# Minibinder mutations against a Pseudomonas DUF1652 protein

The target is a DUF1652 domain-containing protein from Pseudomonas: MFLSALELRNIIESSFLPKRCECTLSPDLSMTVKIYADGQTDQLDLMVTGIDASGLNGCREINELIAQLRSRQRHVEVEPPSMLGKAL

Starting binder: NMQIRRVKRLAKRIIRKQKRLGIKRFVRQLYQNIIVPTLRKLAVATGDEKEALQEIQELEDEVNN

The predicted pose of the binder on its target:
């Protein structure tokens, strides 16, 4: 309510700088966040769809979303254990 | 630094909305919890700490006035 769609998107995109982040918001308040890999690439590090933006009208809610996105971003950067790659 | 200036411009737009709509608590919380940490991270990433600190001080003056 207090933030326009443009302001909300800009806040979220700015929170991940210097990484390139693209936030889009549909008319039904469904949000998609794309966070790109470092460097000169269109390769995505993370893409989250189906975010319900209707509740993003307070600083706590916005900050919680940002924290969740950062948590998922950190998970992607950690090498998963490879049970299939071990030699006997 | 263009990314620091973009964050400053966004913050100023929201602060000006505060004066029109009387949403001072919300804008102060947004500034402290999102805008300032974003500018601090940019300062480290770009090496422009002096510029980022200047922008933080200017924005804090606007938020409090």
């Amino acid at each position: 309510m207090f933030l326009s769609a443009l302001e909300l998107r800009n806040i979220i995109e700015s929170s991940f700088l210097p990484k390139r982040c693209e936030c889009t918001l549909s008319p039904d308040l469904s949000m998609t966040v794309k966070i790109y890999a470092d460097g000169q690439t269109d390769q995505l590090d993370l893409m989250v769809t189906g975010i319900d933006a209707s509740g993003l009208n307070g600083c706590r809610e916005i900050n919680e979303l940002i924290a969740q996105l950062r948590s998922r971003q950190r998970h992607v950067e950690v090498e998963p254990p490879s049970m299939l790659g071990k030699a006997l | 630094n263009m990314q620091i200036r973009r964050v400053k411009r966004l913050a100023k737009r929201i602060i000006r909305k505060q004066k029109r709509l009387g949403i001072k608590r919300f804008v102060r919380q947004l500034y402290q919890n999102i805008i300032v940490p974003t500018l601090r991270k940019l300062a480290v990433a770009t090496g422009d700490e002096k510029e980022a600190l200047q922008e933080i001080q200017e924005l804090e003056d606007e938020v409090n006035n």

Nothing here is measured: all structures and outcomes are computed predictions.

## Ile34→Val

Q: Ile34, in the binder's second helix, rests against target Ile11 and Ile62. Does the Ile34→Val variant bind less well than the start?

A: Yes, it is predicted to bind less well, so it is dropped. No reliable pose emerges; valine, one carbon shorter, may underfill this hydrophobic patch.

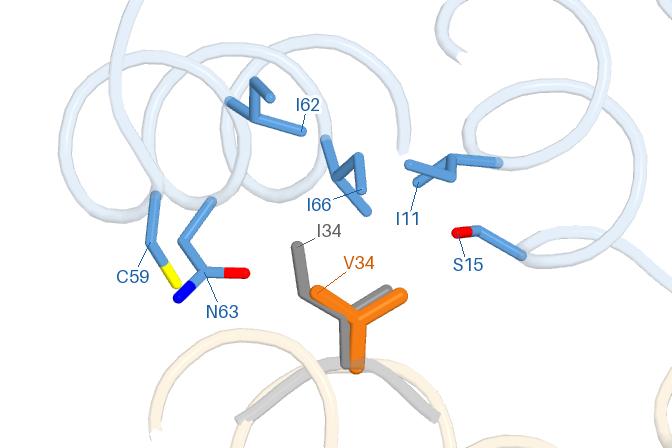
Ile34→Val near target Ile11 and Ile62, with the old side chain gray, the new one orange and target residues blue. Dashes in these pictures mark polar contacts in a single prediction; only those that persist from model to model count as bonds in the text.

## Gln3→Lys, Lys17→His

Q: In the binder's first helix, Gln3 touches target Leu17 and Pro18, while Lys17 salt-bridges target Glu7 and hydrogen-bonds target Phe2's backbone. Do Gln3→Lys and Lys17→His reduce affinity?

A: Yes, predicted affinity falls sharply. The pose is uncertain, but histidine, shorter and mostly neutral, probably cannot sustain the salt bridge.

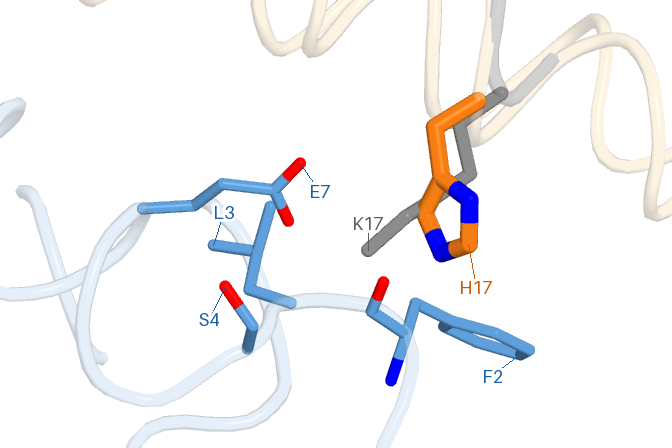
Lys17→His, overlaid on the earlier pose, near target Phe2 and Glu7.

## Lys17→Met, Leu30→Ser, Leu42→Tyr

Q: Binder Lys17 pairs with target Glu7; second-helix Leu30 touches target Ile11, and Leu42 target Leu17 and Pro18. Is binding preserved with Lys17→Met, Leu30→Ser and Leu42→Tyr?

A: No, predicted binding is greatly reduced, with no dependable pose. Lost charge, lost hydrophobic packing or added bulk could each contribute.

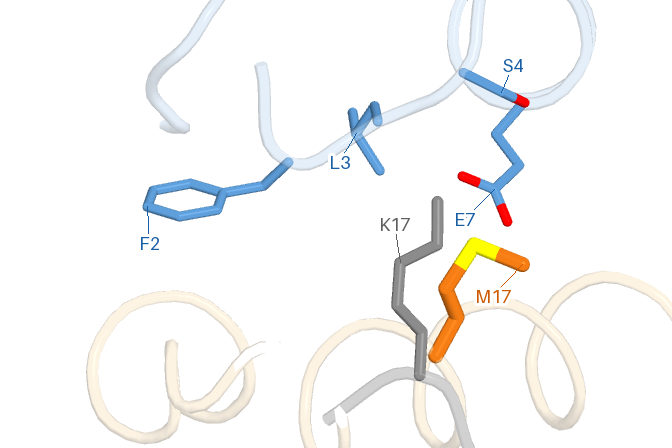
Lys17→Met, overlaid on the earlier pose, near target Phe2 and Glu7.

## Gln3→Met, Ile14→Met, Leu42→Phe

Q: Binder Gln3 and Leu42 share target Leu17 and Pro18; first-helix Ile14 meets target Leu3 and Ile11. What would you expect from Gln3→Met, Ile14→Met and Leu42→Phe?

A: Expect much weaker binding. The binder cannot be placed reliably, suggesting that hydrophobicity without the matching shape is insufficient.

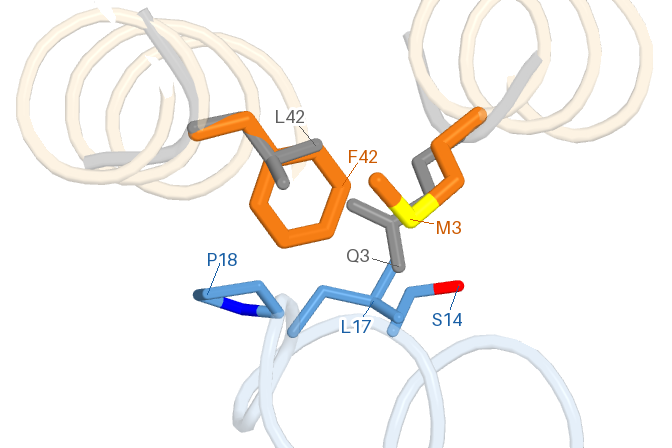
Gln3→Met and Leu42→Phe, overlaid on the earlier pose, near target Leu17 and Pro18.

## Gln3→Leu

Q: Binder Gln3 lies against target Leu17 and Pro18. With Gln3→Leu alone, does the design bind less well?

A: Yes, far less well in the prediction, with no settled pose. Leucine looks suited to these nonpolar neighbours, so the contacts do not explain this.

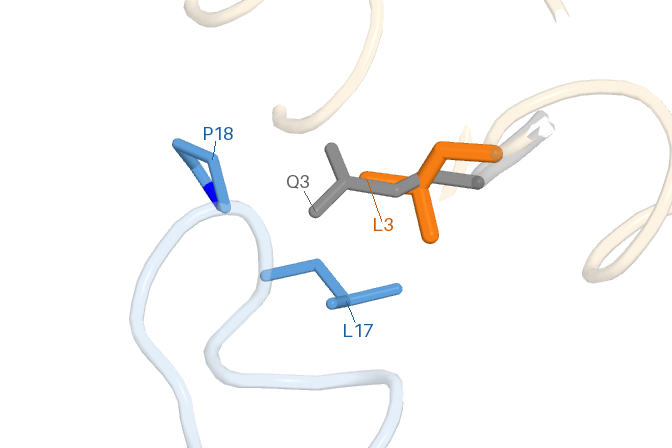
Gln3→Leu, overlaid on the earlier pose, near target Leu17 and Pro18.

## Ile34→Ser, Ala45→Trp

Q: On the binder's second helix, Ile34 touches target Ile11 and Ile62, and Ala45 target Pro18. Do Ile34→Ser and Ala45→Trp reduce affinity?

A: Yes, modelled affinity drops steeply, leaving the pose unresolved. Serine may sacrifice hydrophobic packing, and tryptophan may crowd the proline.

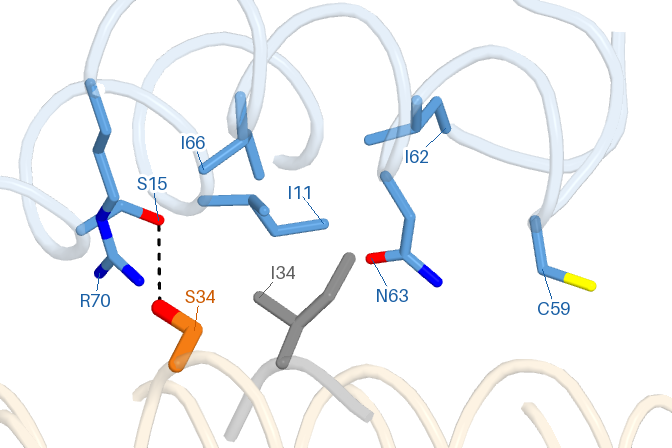
Ile34→Ser near target Ile11 and Ile62.

## Leu10→Ile, Arg13→Tyr, Leu30→Phe

Q: In the binder's first helix, Leu10 touches target Asn10 and Ile11, and Arg13 grazes target Glu7 and Asn10. Binder Leu30 meets target Ile11. Is binding preserved with Leu10→Ile, Arg13→Tyr and Leu30→Phe?

A: Preserved and improved, the prediction says, making this the best design so far. The binder repositions: Ile10 adds target Glu7, Tyr13 reaches target Leu3, and Phe30 meets target Cys59 and Ile62. Binder Lys17 loses its salt bridge. Aromatic packing may outweigh that loss, though this step isolates no mutation.

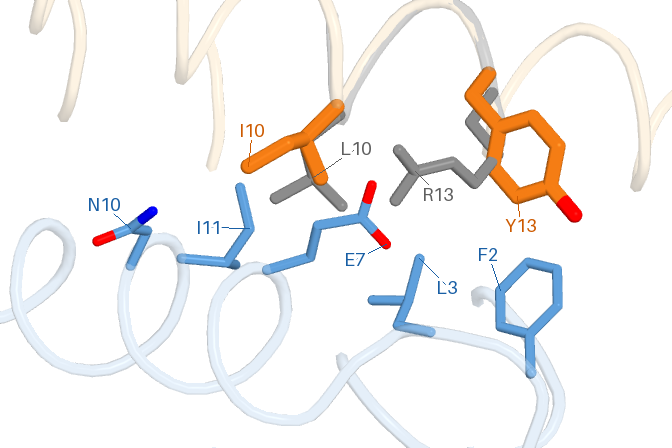
Leu10→Ile and Arg13→Tyr near target Leu3, Glu7 and Ile11, with the old binder overlaid on the new pose.

## Lys17→Arg

Q: Binder Lys17 now leans on target Phe2. What would you expect from Lys17→Arg?

A: Expect roughly unchanged binding, so lysine stays. Arginine keeps the charge but finds no lasting contact, suggesting that this packing contributes little here.

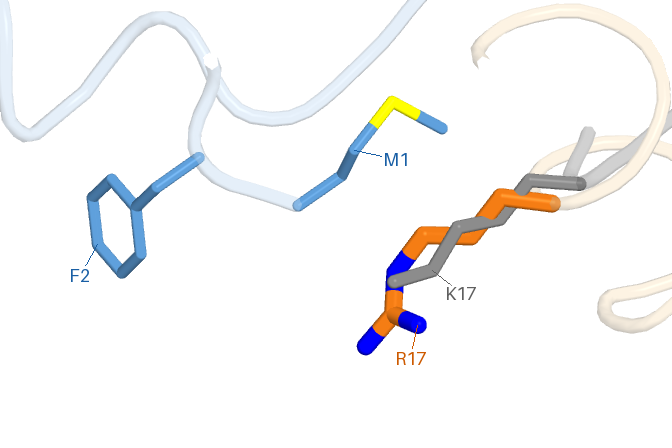
Lys17→Arg near target Met1 and Phe2.

## Gln18→Asp

Q: First-helix Gln18 touches target Gly58 and Cys59, hydrogen-bonding the latter's backbone. Does the Gln18→Asp variant bind less well than the best design so far?

A: No, it is predicted to bind far better, and is kept. Asp18 retains the hydrogen bond, and binder Lys17 gains one to target Asn57's backbone. Target Cys59 begins a helix, where free backbone NH groups and a partial positive charge probably favor a carboxylate.

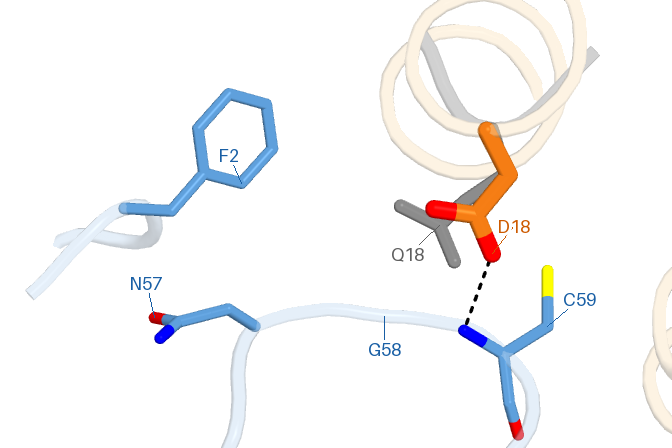
Gln18→Asp near target Asn57, Gly58 and Cys59.

## Ile10→Val, Ile35→Leu

Q: Binder Ile10 contacts target Glu7 and Ile11; second-helix Ile35 only brushes the latter. Do Ile10→Val and Ile35→Leu reduce affinity?

A: Yes, computed affinity decreases greatly. Val10 keeps both partners and adds target Leu3, Leu35 has no persistent contact, and binder Phe26 loses target Cys59. These modest changes do not readily explain so large a loss.

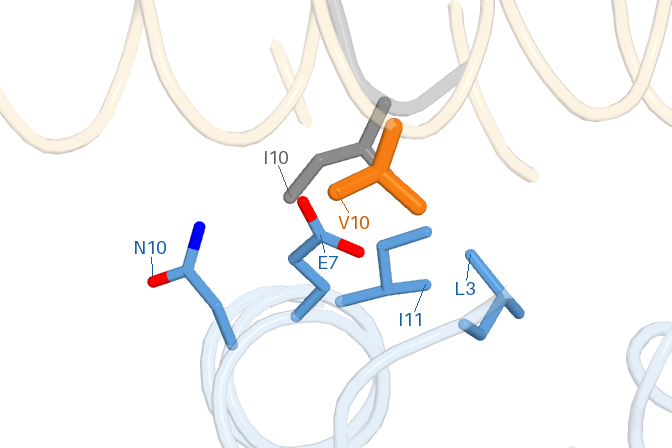
Ile10→Val near target Leu3, Glu7 and Ile11.

## Ile10→Asn, Ile14→Met, Ile34→Asp

Q: Binder Ile10 touches target Glu7 and Ile11; Ile14, target Leu3, Gly58 and Cys59; Ile34, target Asn63 and Ile66. Does binding survive Ile10→Asn, Ile14→Met and Ile34→Asp?

A: Predicted binding is severely reduced, without a trustworthy pose. Burying polar groups against the target's isoleucines is probably costly.

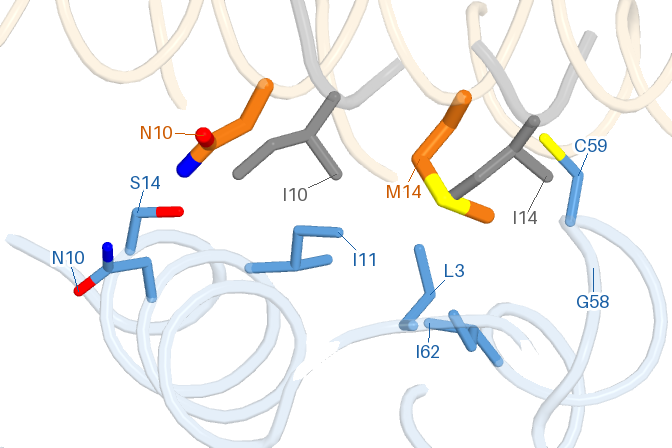
Ile14→Met and Ile10→Asn near target Leu3, Ile11 and Cys59.

## Gln3→Tyr

Q: Binder Gln3 no longer touches the target consistently. What would you expect from Gln3→Tyr?

A: Expect weaker binding, likely. Tyrosine finds no stable partner either, so the contacts offer no explanation.

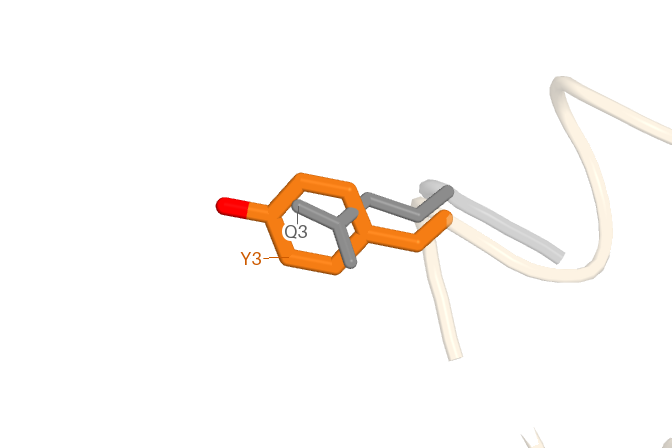
Gln3→Tyr, with no target residue near enough to draw.

## Ile10→Met, Asp18→Trp, Ile34→Trp

Q: Binder Ile10 meets target Glu7 and Ile11, Asp18 hydrogen-bonds target Cys59, and Ile34 touches target Asn63 and Ile66. With Ile10→Met, Asp18→Trp and Ile34→Trp, does the design bind less well?

A: Yes, far less well, as modelled. The pose moves: Met10 touches target Asn10 and Ile11, Trp18 target Leu3, and Trp34 target Ile11, Ser14 and, through a hydrogen bond, Ser15. These contacts may not compensate for losing aspartate's backbone bond.

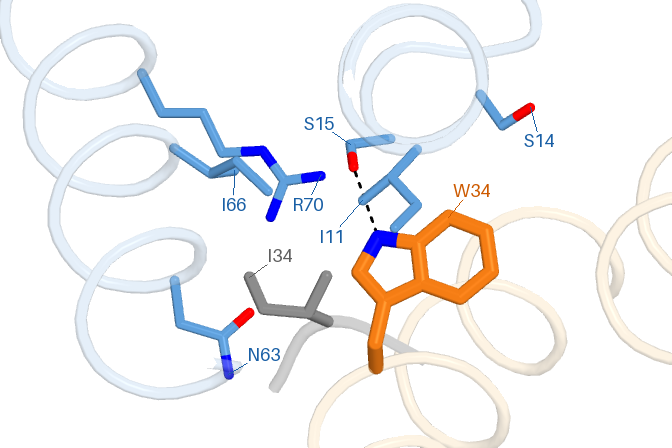
Ile34→Trp near target Ile11, Ser14 and Ser15.

## Lys17→His, Asp18→Phe

Q: Binder Lys17 and Asp18 hydrogen-bond the target backbone at Asn57 and Cys59, respectively. Do Lys17→His and Asp18→Phe reduce affinity?

A: Yes, predicted affinity plunges, and placement is uncertain. Phenylalanine's ring cannot replace aspartate's hydrogen bond, and histidine may lack lysine's reach.

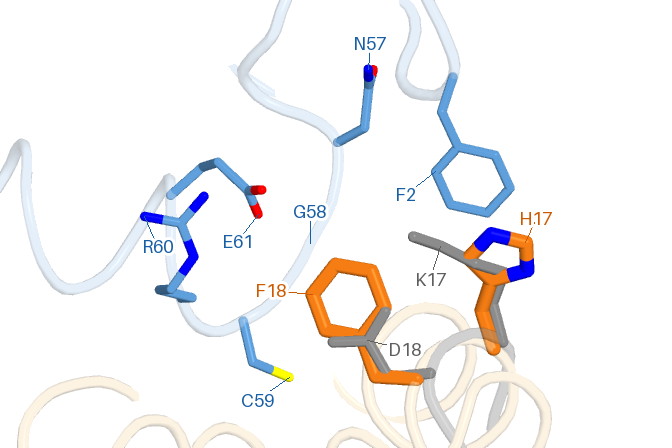
Asp18→Phe and Lys17→His, overlaid on the earlier pose, near target Asn57 and Cys59.

## Lys17→Arg, Ile23→His

Q: Binder Lys17 contacts target Phe2 and Asn57; Ile23, in the binder's loop, has no regular partner. Is binding preserved with Lys17→Arg and Ile23→His?

A: Yes, and predicted to improve, so both carry forward. Arg17 keeps lysine's contacts, and His23 makes no lasting ones. Binder Phe26 gains a backbone hydrogen bond to target Asn63, and Ile34 regains target Ile62. Subtle resettling may explain the gain, but neither mutation earns sole credit; arginine alone made little difference earlier.

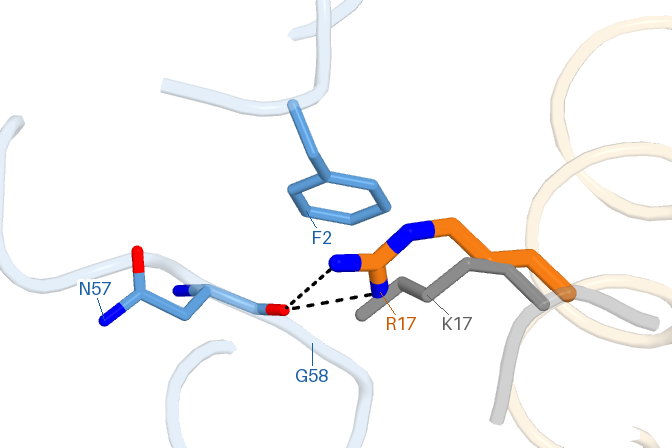
Lys17→Arg near target Phe2 and Asn57.

## Ile14→Asp, Asn33→Tyr

Q: Binder Ile14 rests on target Phe2 and Leu3; second-helix Asn33 hydrogen-bonds target Arg70 through its own backbone. What would you expect from Ile14→Asp and Asn33→Tyr?

A: Expect far weaker binding. No clear pose results; a charge against two hydrophobic residues is a plausible cause, though tyrosine may contribute.

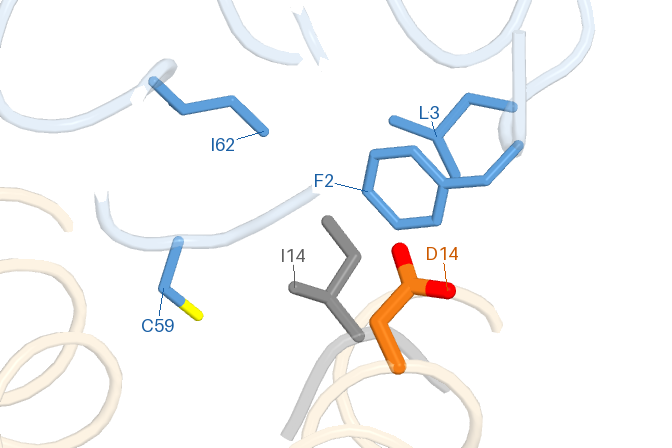
Ile14→Asp, overlaid on the earlier pose, near target Phe2 and Leu3.

## Ile10→Leu, Ile34→Tyr, Ile35→Tyr

Q: Binder Ile10 touches target Glu7 and Ile11, Ile34 meets target Ile62 and Ile66, and Ile35 skims target Ile11. With Ile10→Leu, Ile34→Tyr and Ile35→Tyr, does the design bind less well?

A: Yes, predicted binding is much weaker. Leu10 touches target Asn10 and Ile11, Tyr34 hydrogen-bonds target Ser14, and Tyr35 lacks a steady partner. The binder shifts, perhaps to accommodate the rings, and its Tyr13 loses target Phe2 and Leu3.

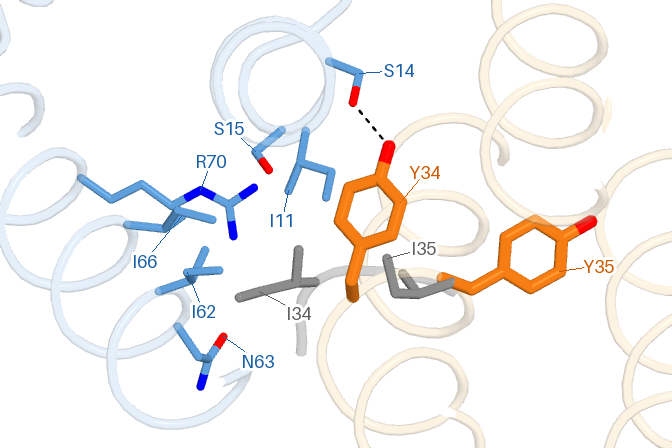
Ile34→Tyr and Ile35→Tyr near target Ile11, Ser14 and Ile62.

## Ile10→Tyr, Phe26→Glu

Q: Binder Ile10 contacts target Glu7 and Ile11; second-helix Phe26 covers target Cys59 and Arg60. Do Ile10→Tyr and Phe26→Glu reduce affinity?

A: Yes, modelled affinity falls heavily. Tyr10 adds target Leu8 and Ile62, but Glu26 loses target Cys59, and binder Tyr13, Ile14 and Arg17 lose target Phe2. The lost packing probably outweighs any attraction between glutamate and target Arg60.

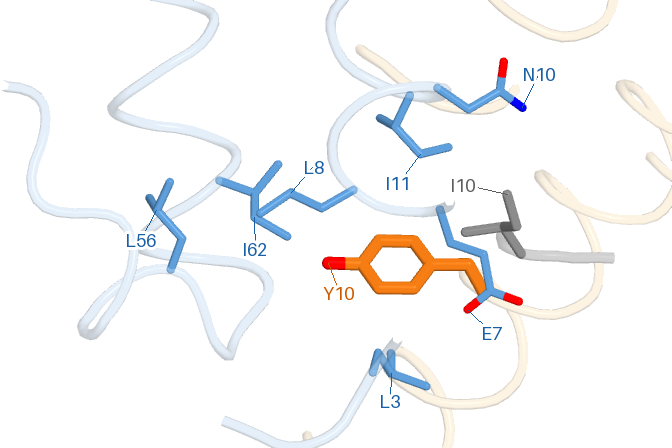
Ile10→Tyr near target Glu7, Leu8, Ile11 and Ile62.

## What the predictions favor

The best design overall carries Leu10→Ile, Arg13→Tyr, Lys17→Arg, Gln18→Asp, Ile23→His and Leu30→Phe, and is predicted to bind far better than the start: NMQIRRVKRIAKYIIRRDKRLGHKRFVRQFYQNIIVPTLRKLAVATGDEKEALQEIQELEDEVNN

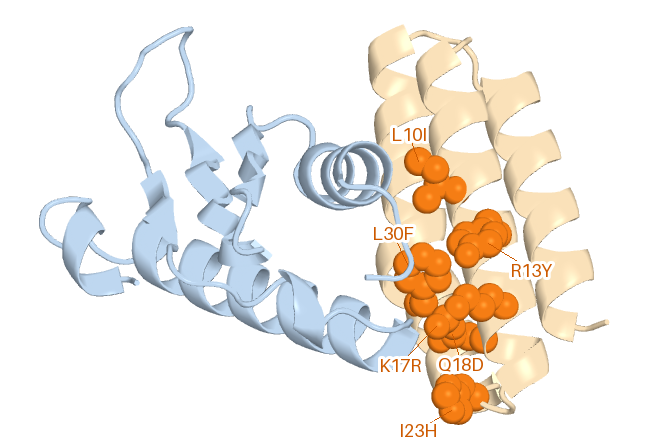
The final complex, with the target pale blue, the binder pale orange and side chains that differ from the start as orange spheres.

The predictions most clearly favor aspartate at binder position 18, hydrogen-bonded to the start of the target helix at Cys59. Beside it, they favor a long, positive side chain at 17, reaching target Phe2 and the backbone of target Asn57.

Elsewhere they favor closely fitted hydrophobic packing: binder Tyr13 and Ile14 on target Phe2 and Leu3, Ile10 on target Ile11, Phe26 and Phe30 around target Cys59, and Ile34 on target Ile62 and Ile66.

They disfavor polar or bulky replacements for these binder isoleucines, aromatics at 18 and glutamate at 26, though that evidence comes from combined mutations. Single mutations warn against shortening binder Ile34 to valine or exchanging binder Gln3 for leucine or tyrosine.